# Shaping a nanobody against an IS402-like protein

The target is an insertion element IS402-like domain-containing protein from Burkholderiaceae.

Target sequence: MLQIPLTDADWARVQSLFPVVSSGRGRPRRSDREILNAILWVQQTKEKWHRLPATFPPQQTCYLRYMAWKKTGVLDQVNERLPLCDHELSTC

Starting nanobody: QVQLVESGGGLVQPGGSLRLSCAASGFTISEALMTWVRQAPGKGPEWIADIYEDKILYRDDSTKGRFTISRDNAKNTLYLQMTSLKPEDTALYYCTALRIIDEVYLIIEEYRGPGTQVTVSS

Backbone model:
């Protein structure tokens, strides 16, 4: 079972999938790591998106990123690199 | 220039119905995550429902039974159909749009309309 929020070790396995955004522009952008933590929380708990705890980035932002990363295959690559709940479930 | 303009609010008696519209210009709403949000006096903003591509999400199952989000892509307009209105539905209703403007870095811009007031009172 994955630790949510991700440990630094687990984040390091996927970090290269998330290009660094140029800094110094307007309001702070919530990090790709924080967004990924929210997505993994929803997937692991099987909760509805409207139940996303307020400690995570705004639900609409996380959902839009989830849809984009799913469409582009980024989430499939995350699943391949992490020592997984999904891998553990399929082998346990 | 991006604009979102809401209309259709007003004073209505409990049990009544309203259809809110959010007319968009400067971008195509079918490509954005469109959200209806309300803010009652003295409360923080509360999202109601959103629509992105083929999926609709509602914040609350009871709101889903009374409120329906939809869009008309040909008119570039988002709708909120409200029925069985209650005094606690009194709020400023506005729409927001989230657009991805850079597919490599997934940079998101947010737009918000000025809102339309809905007042439910006997």
């Amino acid at each position: 079972m994955l630790q949510i929020p991700l440990t630094d070790a687990d984040w390091a396995r996927v970090q290269s999938l998330f290009p660094v955004v140029s800094s110094g522009r307007g309001r702070p952008r919530r990090s790709d790591r924080e967004i990924l933590n929210a997505i993994l929380w929803v997937q692991q708990t099987k909760e509805k998106w409207h139940r996303l705890p307020a400690t995570f980035p705004p639900q609409q932002t996380c959902y839009l990123r989830y849809m984009a990363w799913k469409k582009t295959g980024v989430l499939d690559q995350v699943n391949e690199r992490l020592p997984l709940c999904d891998h553990e479930l399929s082998t346990c | 220039q991006v604009q979102l303009v809401e209309s259709g609010g007003g004073l209505v008696q409990p049990g009544g119905s309203l259809r809110l519209s959010c007319a968009a210009s400067g971008f195509t709403i079918s490509e954005a995550l469109m959200t209806w949000v309300r803010q009652a006096p003295g409360k923080g903003p509360e999202w109601i429902a959103d629509i992105y591509e083929d999926k609709i999400l509602y914040r609350d199952d009871s709101t889903k039974g009374r409120f329906t989000i939809s869009r008309d892509n040909a008119k570039n307009t988002l709708y909120l159909q409200m029925t069985s209105l209650k005094p606690e539905d009194t709020a400023l209703y506005y729409c927001t749009a989230l657009r991805i403007i850079d597919e490599v870095y997934l940079i998101i811009e947010e737009y918000r309309g000025p809102g339309t007031q809905v007042t439910v009172s006997s």

The site is mostly helical. Target Y63, L64, M67, A68 and W69 offer nonpolar surface among polar H50, Q59 and Q60 and basic R65 and K71, while loops supply P19, V21 and R29.

Every structure and change in binding here is a computer model's prediction, not a measurement. Each mutant is compared with its parent, the best design so far. Substituted residues belong to the binder and their partners to the target; numbering is sequential along each chain, not an antibody scheme.

## 1. T35→P, Y52→G, Y58→F, I108→H

Binder T35 rests against target Q60, Y52 against L64 and M67, and I108 against L64 and R65; Y58 grazes H50. Predicted affinity falls sharply, and the mutant cannot be placed reliably. Two nonpolar contacts with L64 may suffer at once, and proline may strain the fold.

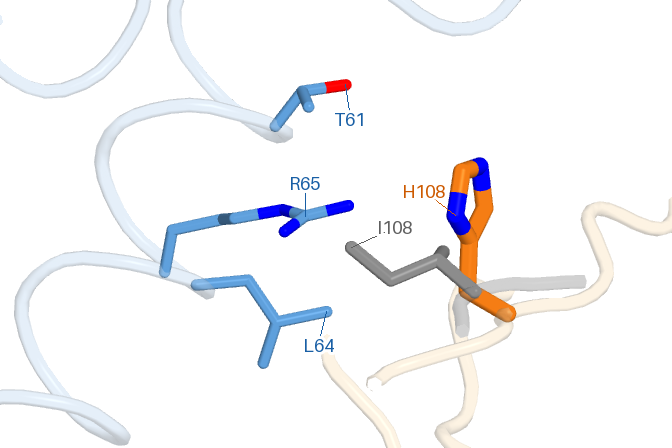
I108→H overlaid on the parent's pose, with the old side chain gray, the new one orange, and target T61, L64 and R65 blue. These views use one predicted model apiece and draw its polar contacts as dashes; the text follows the consensus of the predictions, so the two can differ.

## 2. Y52→M, L57→Y, Y105→D

In CDR2, Y52 covers target L64 and M67, and L57 meets Y63. In CDR3, Y105 lies against P19 and V21 and has a backbone hydrogen bond with R29. The mutant comes out behind in the prediction. Its contacts are uncertain, but reshaping CDR2 may spoil the fit along the helix.

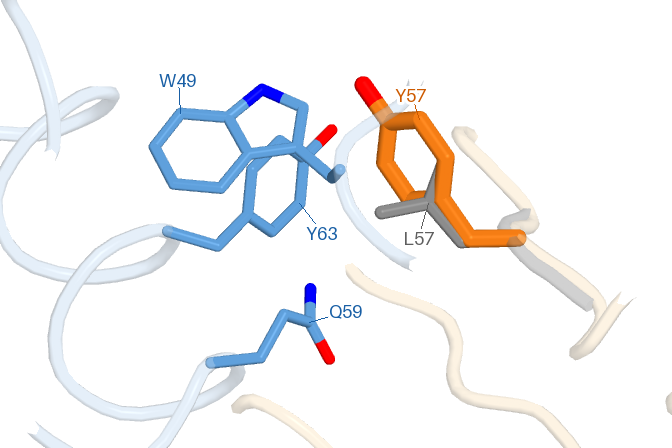
L57→Y overlaid on the parent's pose, near target W49, Q59 and Y63.

## 3. E31→D, E53→D, Y105→P, L106→V

E31 has no steady partner, E53 forms a salt bridge with target K71, and Y105 contacts P19, V21 and R29. L106 touches A68 and W69 and makes a backbone hydrogen bond with R65. Predicted binding is weaker, with no dependable geometry. Proline beside a branched valine could restrict the CDR3 backbone.

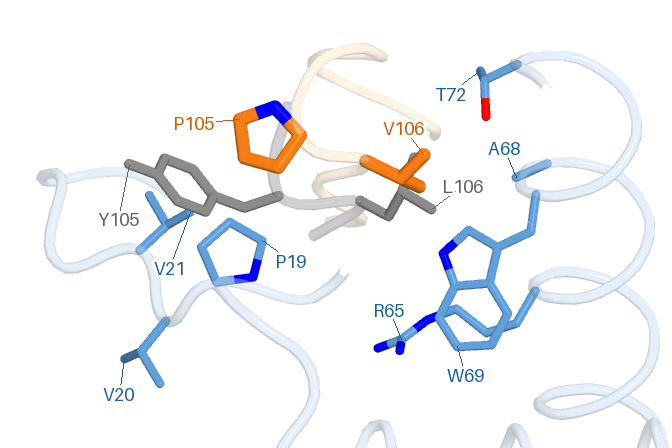
L106→V and Y105→P with target P19, V21, R65 and W69.

## 4. E53→D, Y105→F, L106→P

E53 pairs with target K71, Y105 meets the target's loops, and L106 bonds to R65 through the backbone. Predicted affinity falls. The arrangement is unresolved, though proline lacks an amide hydrogen and might forfeit the R65 bond.

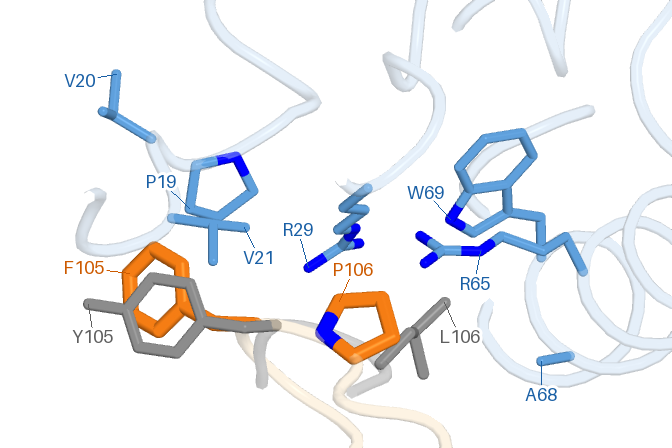
Y105→F and L106→P overlaid on the parent's pose, beside target P19, R29, R65 and W69.

## 5. L57→G, L98→I, I100→L, Y105→D

L57 touches target Y63, L98 touches Q60 and L64, I100 also meets L64, and Y105 covers P19 and V21. The prediction puts this mutant behind the parent. No clear pose emerges; glycine and aspartate may give up useful nonpolar surface without compensation.

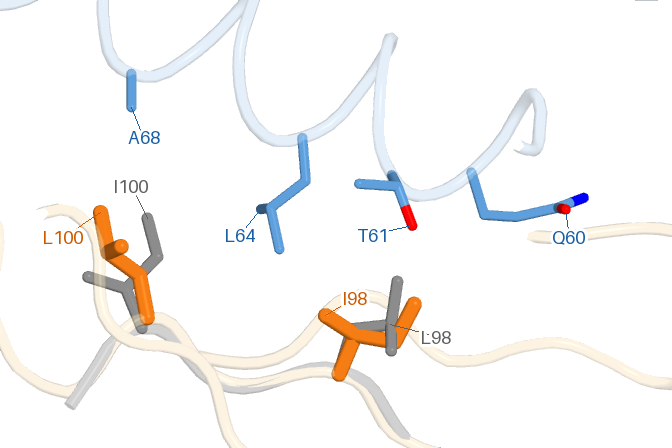
L98→I and I100→L overlaid on the parent's pose, near target Q60, L64 and A68.

## 6. Y52→M, L106→Q, I107→Y

Y52 sits against target L64 and M67, and L106 against A68 and W69, while I107 only brushes R29. Predicted binding weakens. The new contacts are unclear, but losing the ring at 52 is one plausible cost.

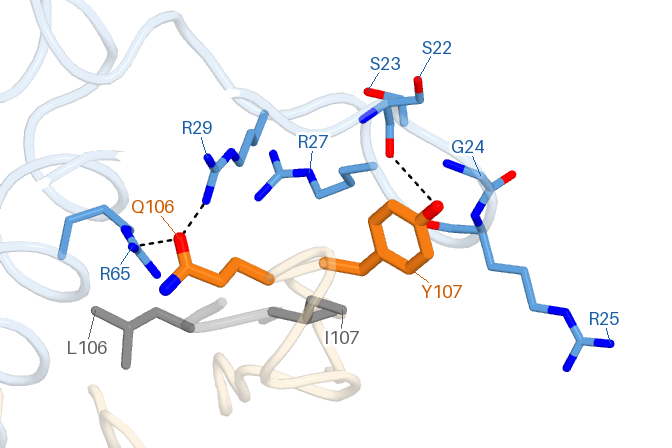
L106→Q and I107→Y with target R25, R27, R29 and R65.

## 7. D50→Q, Y52→K, Y105→L

Binder D50 hydrogen-bonds to target Q60, Y52 covers L64 and M67, and Y105 lies along P19 and V21. Predicted binding is much weaker, and placement is unreliable. Lysine may bring charge onto a nonpolar patch, while the longer glutamine may misalign the Q60 bond.

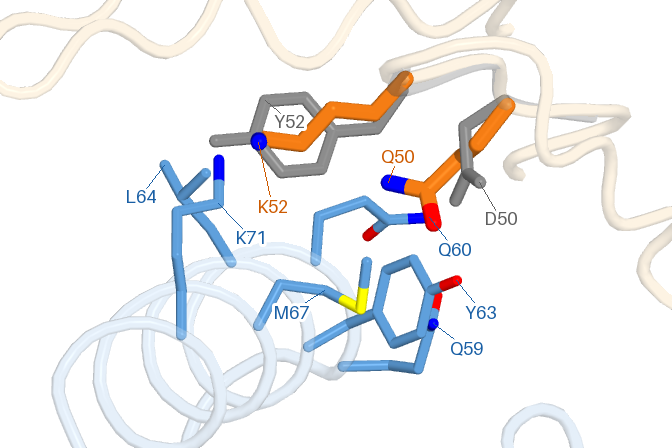
D50→Q and Y52→K overlaid on the parent's pose, facing target Q60, L64 and M67.

## 8. E53→D, V104→D, Y105→S, E110→D

E53 pairs with target K71, V104 grazes P19, Y105 contacts P19, V21 and R29, and E110 has no lasting partner. Predicted affinity drops. With the pose in doubt, the cause is unclear; aspartate at 53 may simply be too short for K71.

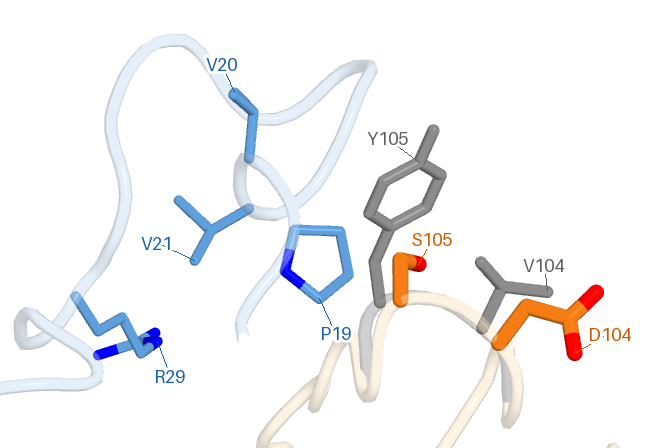
Y105→S and V104→D with target P19, V21 and R29.

## 9. K55→R, Y105→G, L106→T

K55 only skims target Y63. Y105 engages P19, V21 and R29, and L106 engages R65, A68 and W69. This mutant comes out far ahead in the prediction and becomes the parent, carrying all three substitutions forward.

R55 now lies against target Y63 and hydrogen-bonds to Q59. G105 makes only glancing contacts, while T106 meets V21 and keeps the backbone bond to R65. Binder D50 gains a hydrogen bond to Q59, L57 moves from Y63 to target H50, and binder R59 loses its backbone bond to H50. Arginine's flat, hydrogen-donating tip plausibly suits a ring next to an amide, and smaller residues may let CDR3 resettle, but their contributions cannot be separated.

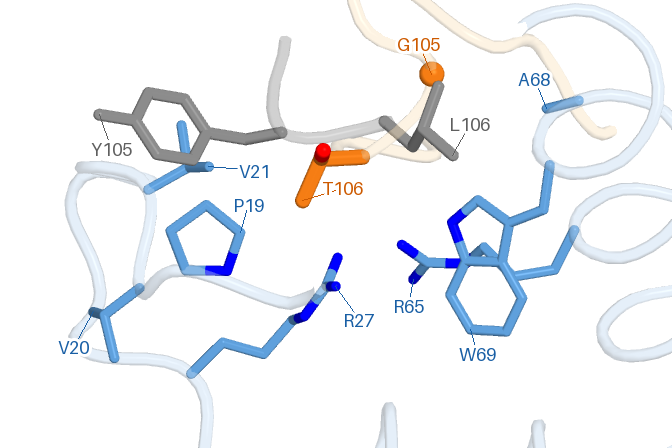
L106→T and Y105→G with target V21, R65, A68 and W69.

## 10. T35→Q, Y52→F, L57→D, I108→L

In the new parent, T35 brushes target Q60, Y52 spans Y63, L64 and M67, L57 meets W49, H50 and Q59, and I108 contacts L64 and R65. Predicted affinity falls steeply, leaving no trustworthy pose. Burying aspartate beside W49 could be costly.

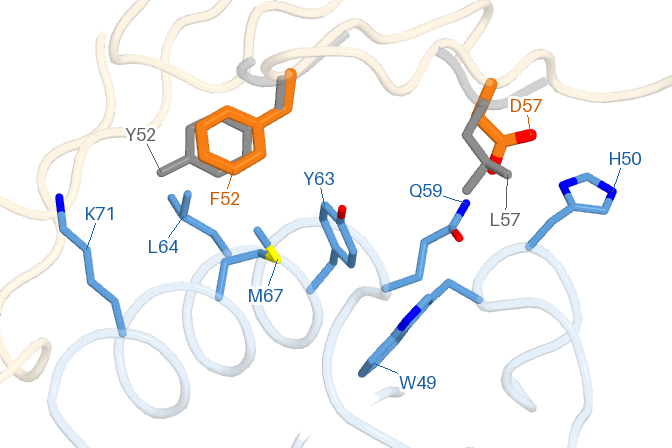
Y52→F and L57→D with target W49, H50, Y63 and M67.

## 11. I29→V, I100→L, V104→Y, G105→T

Binder I29 has no steady contact, and I100 rests on target L64. V104 grazes T72, and G105 skims R65, A68 and W69. Predicted binding is stronger, so all four substitutions pass into the next parent.

L100 reaches both L64 and A68, and T105 makes a backbone hydrogen bond with target R29. Y104 just brushes P19, and V29 stays unengaged. Binder E103 gains a salt bridge with K71, while T106 trades its V21 contact and backbone bond to R65 for a hydrogen bond to R29. The gain probably reflects a broader adjustment of CDR3, though no substitution is tested alone.

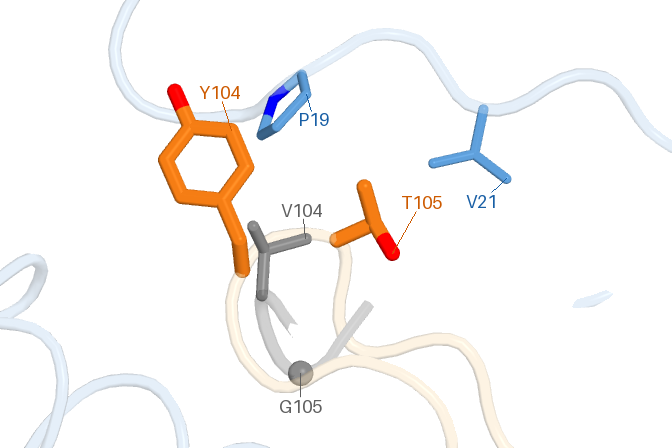
G105→T and V104→Y near target P19 and V21, with the old binder overlaid on the new pose.

## 12. L33→H, E103→W, T106→Y, I107→Q

L33 touches target Q60, E103 pairs with K71, T106 hydrogen-bonds to R29 and R65, and I107 grazes V21 and R29. The mutant lands far behind in the prediction. Its pose is uncertain, but tryptophan cannot keep the salt bridge, which may account for part of the loss.

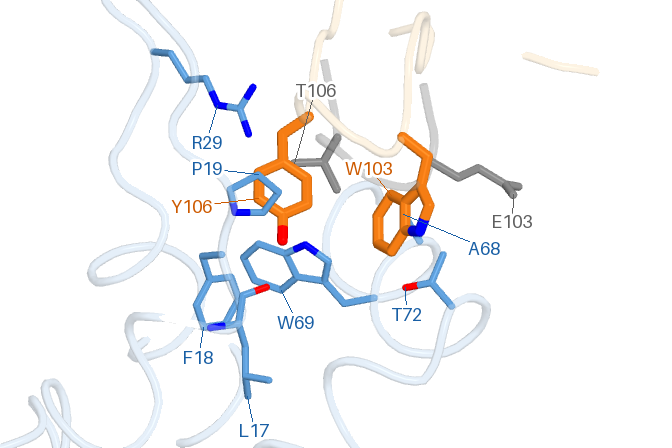
T106→Y and E103→W overlaid on the parent's pose, near target P19, R29, W69 and T72.

## 13. T35→L, L57→Q, T106→Y

T35 lightly touches target Q60, and L57 lies against W49 and H50. T106 bonds to R29 and R65 and nestles against W69. Predicted affinity falls.

L35 now presses on Q60, Q57 hydrogen-bonds to Q59 and the H50 backbone, and Y106 spreads over R65, A68, W69 and T72, bonding to the last. However, the arginine bonds at 106 disappear, as do the contacts of binder W47 with Q60 and L100 with L64, and the bond from D50 to Q59. The new interactions apparently do not repay those displaced.

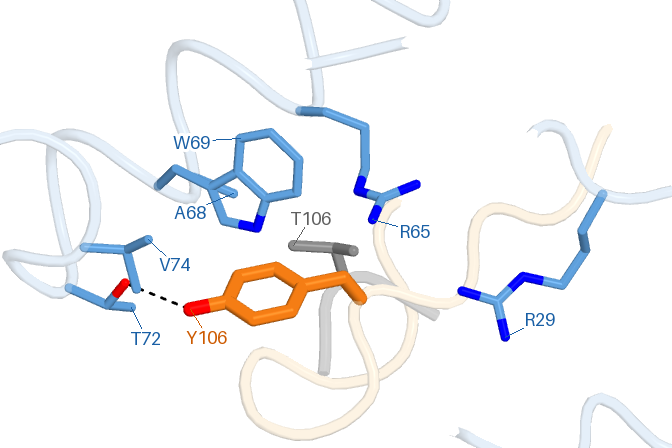
T106→Y with target R29, R65, A68, W69 and T72.

## 14. R55→H, L100→I, E103→V, T106→D

R55 rests on target Y63, and L100 on L64 and A68; E103 pairs with K71, and T106 bonds to R29 and R65. Predicted binding is far weaker, and the contacts cannot be assigned. Valine removes the charge facing K71, and an acid near the arginines seemingly does not compensate.

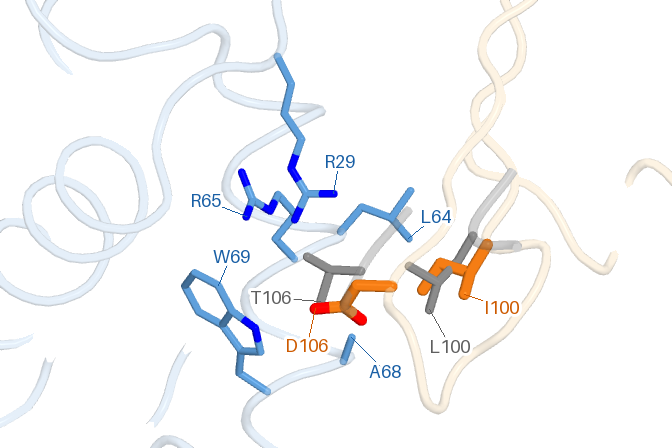
T106→D and L100→I overlaid on the parent's pose, beside target R29, L64, R65 and A68.

## 15. R55→K, L100→Q, T106→R

R55 contacts target Y63, L100 covers L64 and A68, and T106 links R29 and R65. Predicted affinity drops a long way. Although no firm pose results, R106 might repel those arginines, and glutamine may suit the nonpolar patch poorly.

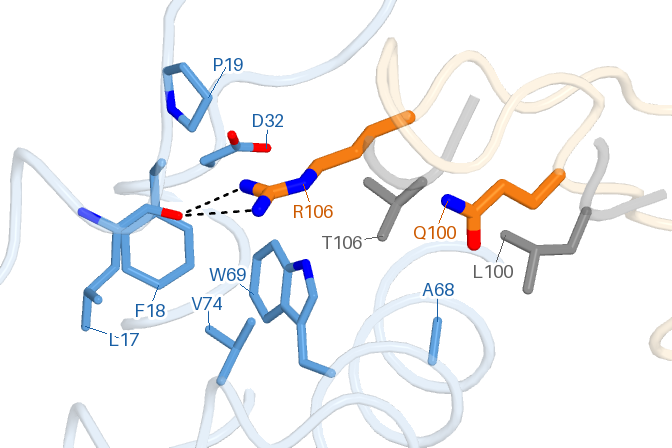
T106→R and L100→Q with target P19, D32, A68 and W69.

## 16. Y52→F, R55→E, I107→V, E110→L

Y52 and R55 share target Y63, with Y52 also covering L64 and M67. I107 skims V21 and R29, and E110 forms a salt bridge with R27. The prediction places the mutant far behind, without a settled geometry. Reversing the charge at 55 and removing it at 110 are both plausible causes.

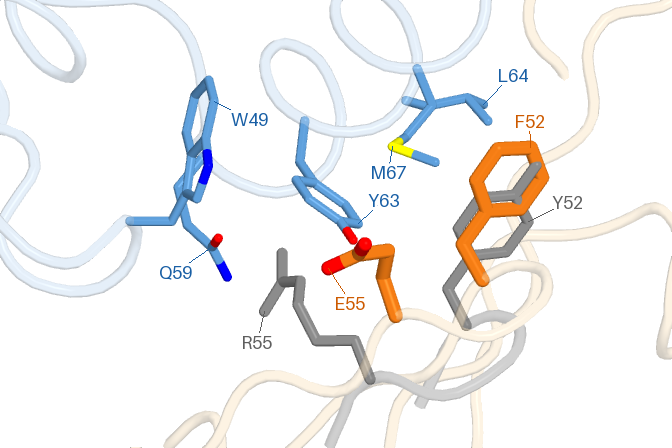
Y52→F and R55→E with target Q59, Y63, L64 and M67.

## 17. R59→A, L100→F, Y104→F

Binder R59 grazes target H50, L100 sits on L64 and A68, and Y104 brushes P19. Predicted binding weakens greatly.

F100 keeps the same partners, while A59 and F104 have no steady ones. Bonds appear from binder T35, E53 and T105 to target Q60, K71 and R65, respectively. But W47 and D50 lose their packing against Q60, and D50 its bond to Q59. As in mutant 13, disturbing this region may outweigh gains elsewhere.

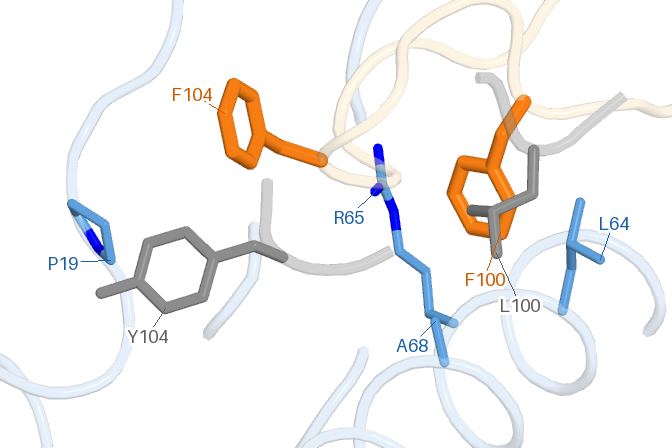
L100→F and Y104→F with target P19, L64, R65 and A68.

## 18. L33→R, L57→H, Y104→K

L33 meets target Q60, L57 covers W49 and H50, and Y104 scarcely reaches P19. Predicted affinity falls heavily. The pose is doubtful, but polar replacements may sacrifice the leucines' packing, and added positive charge may be unwelcome at this basic site.

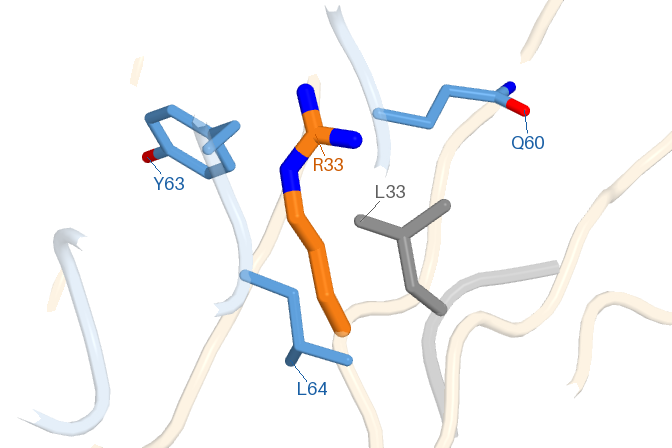
L33→R with target Q60, Y63 and L64.

## What the target wants

The best design is mutant 11, which comes out far ahead of the start in the prediction. It carries I29→V, K55→R, I100→L, V104→Y, Y105→T and L106→T.

Final nanobody: QVQLVESGGGLVQPGGSLRLSCAASGFTVSEALMTWVRQAPGKGPEWIADIYEDRILYRDDSTKGRFTISRDNAKNTLYLQMTSLKPEDTALYYCTALRLIDEYTTIIEEYRGPGTQVTVSS

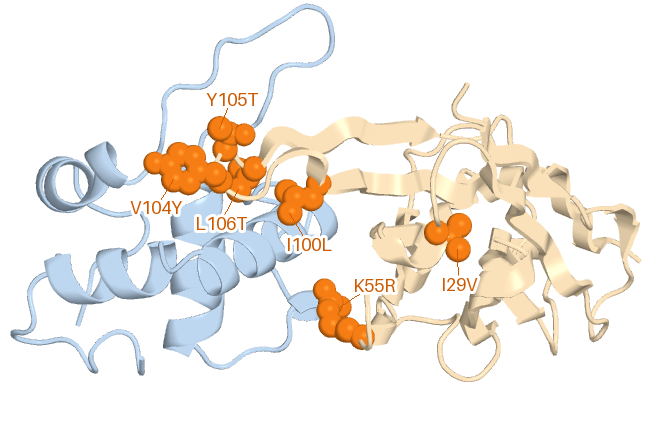
The final complex, with the target pale blue, the binder pale orange, and side chains that differ from the start as orange spheres.

The predictions favor nonpolar cover for the helix around target L64, supplied by aromatic Y52 and aliphatic L100 and I108. Binder L33, W47 and L98 surround target Q60, and the short acid D50 bonds to both Q59 and Q60. Nearby, the favored design sets arginine at 55 against target Y63 and leucine at 57 against W49 and H50.

Toward the target's basic residues, the predictions prefer small polar and acidic partners: T105 and T106 for R29, T106 also for R65, E103 for K71, and E110 for R27. They disfavor mutants that put bulk or charge at 106, make the nonpolar contacts polar, remove those salt bridges, or loosen the hold on target Q59 and Q60. Because every mutant combines substitutions, each preference for a single position remains an inference.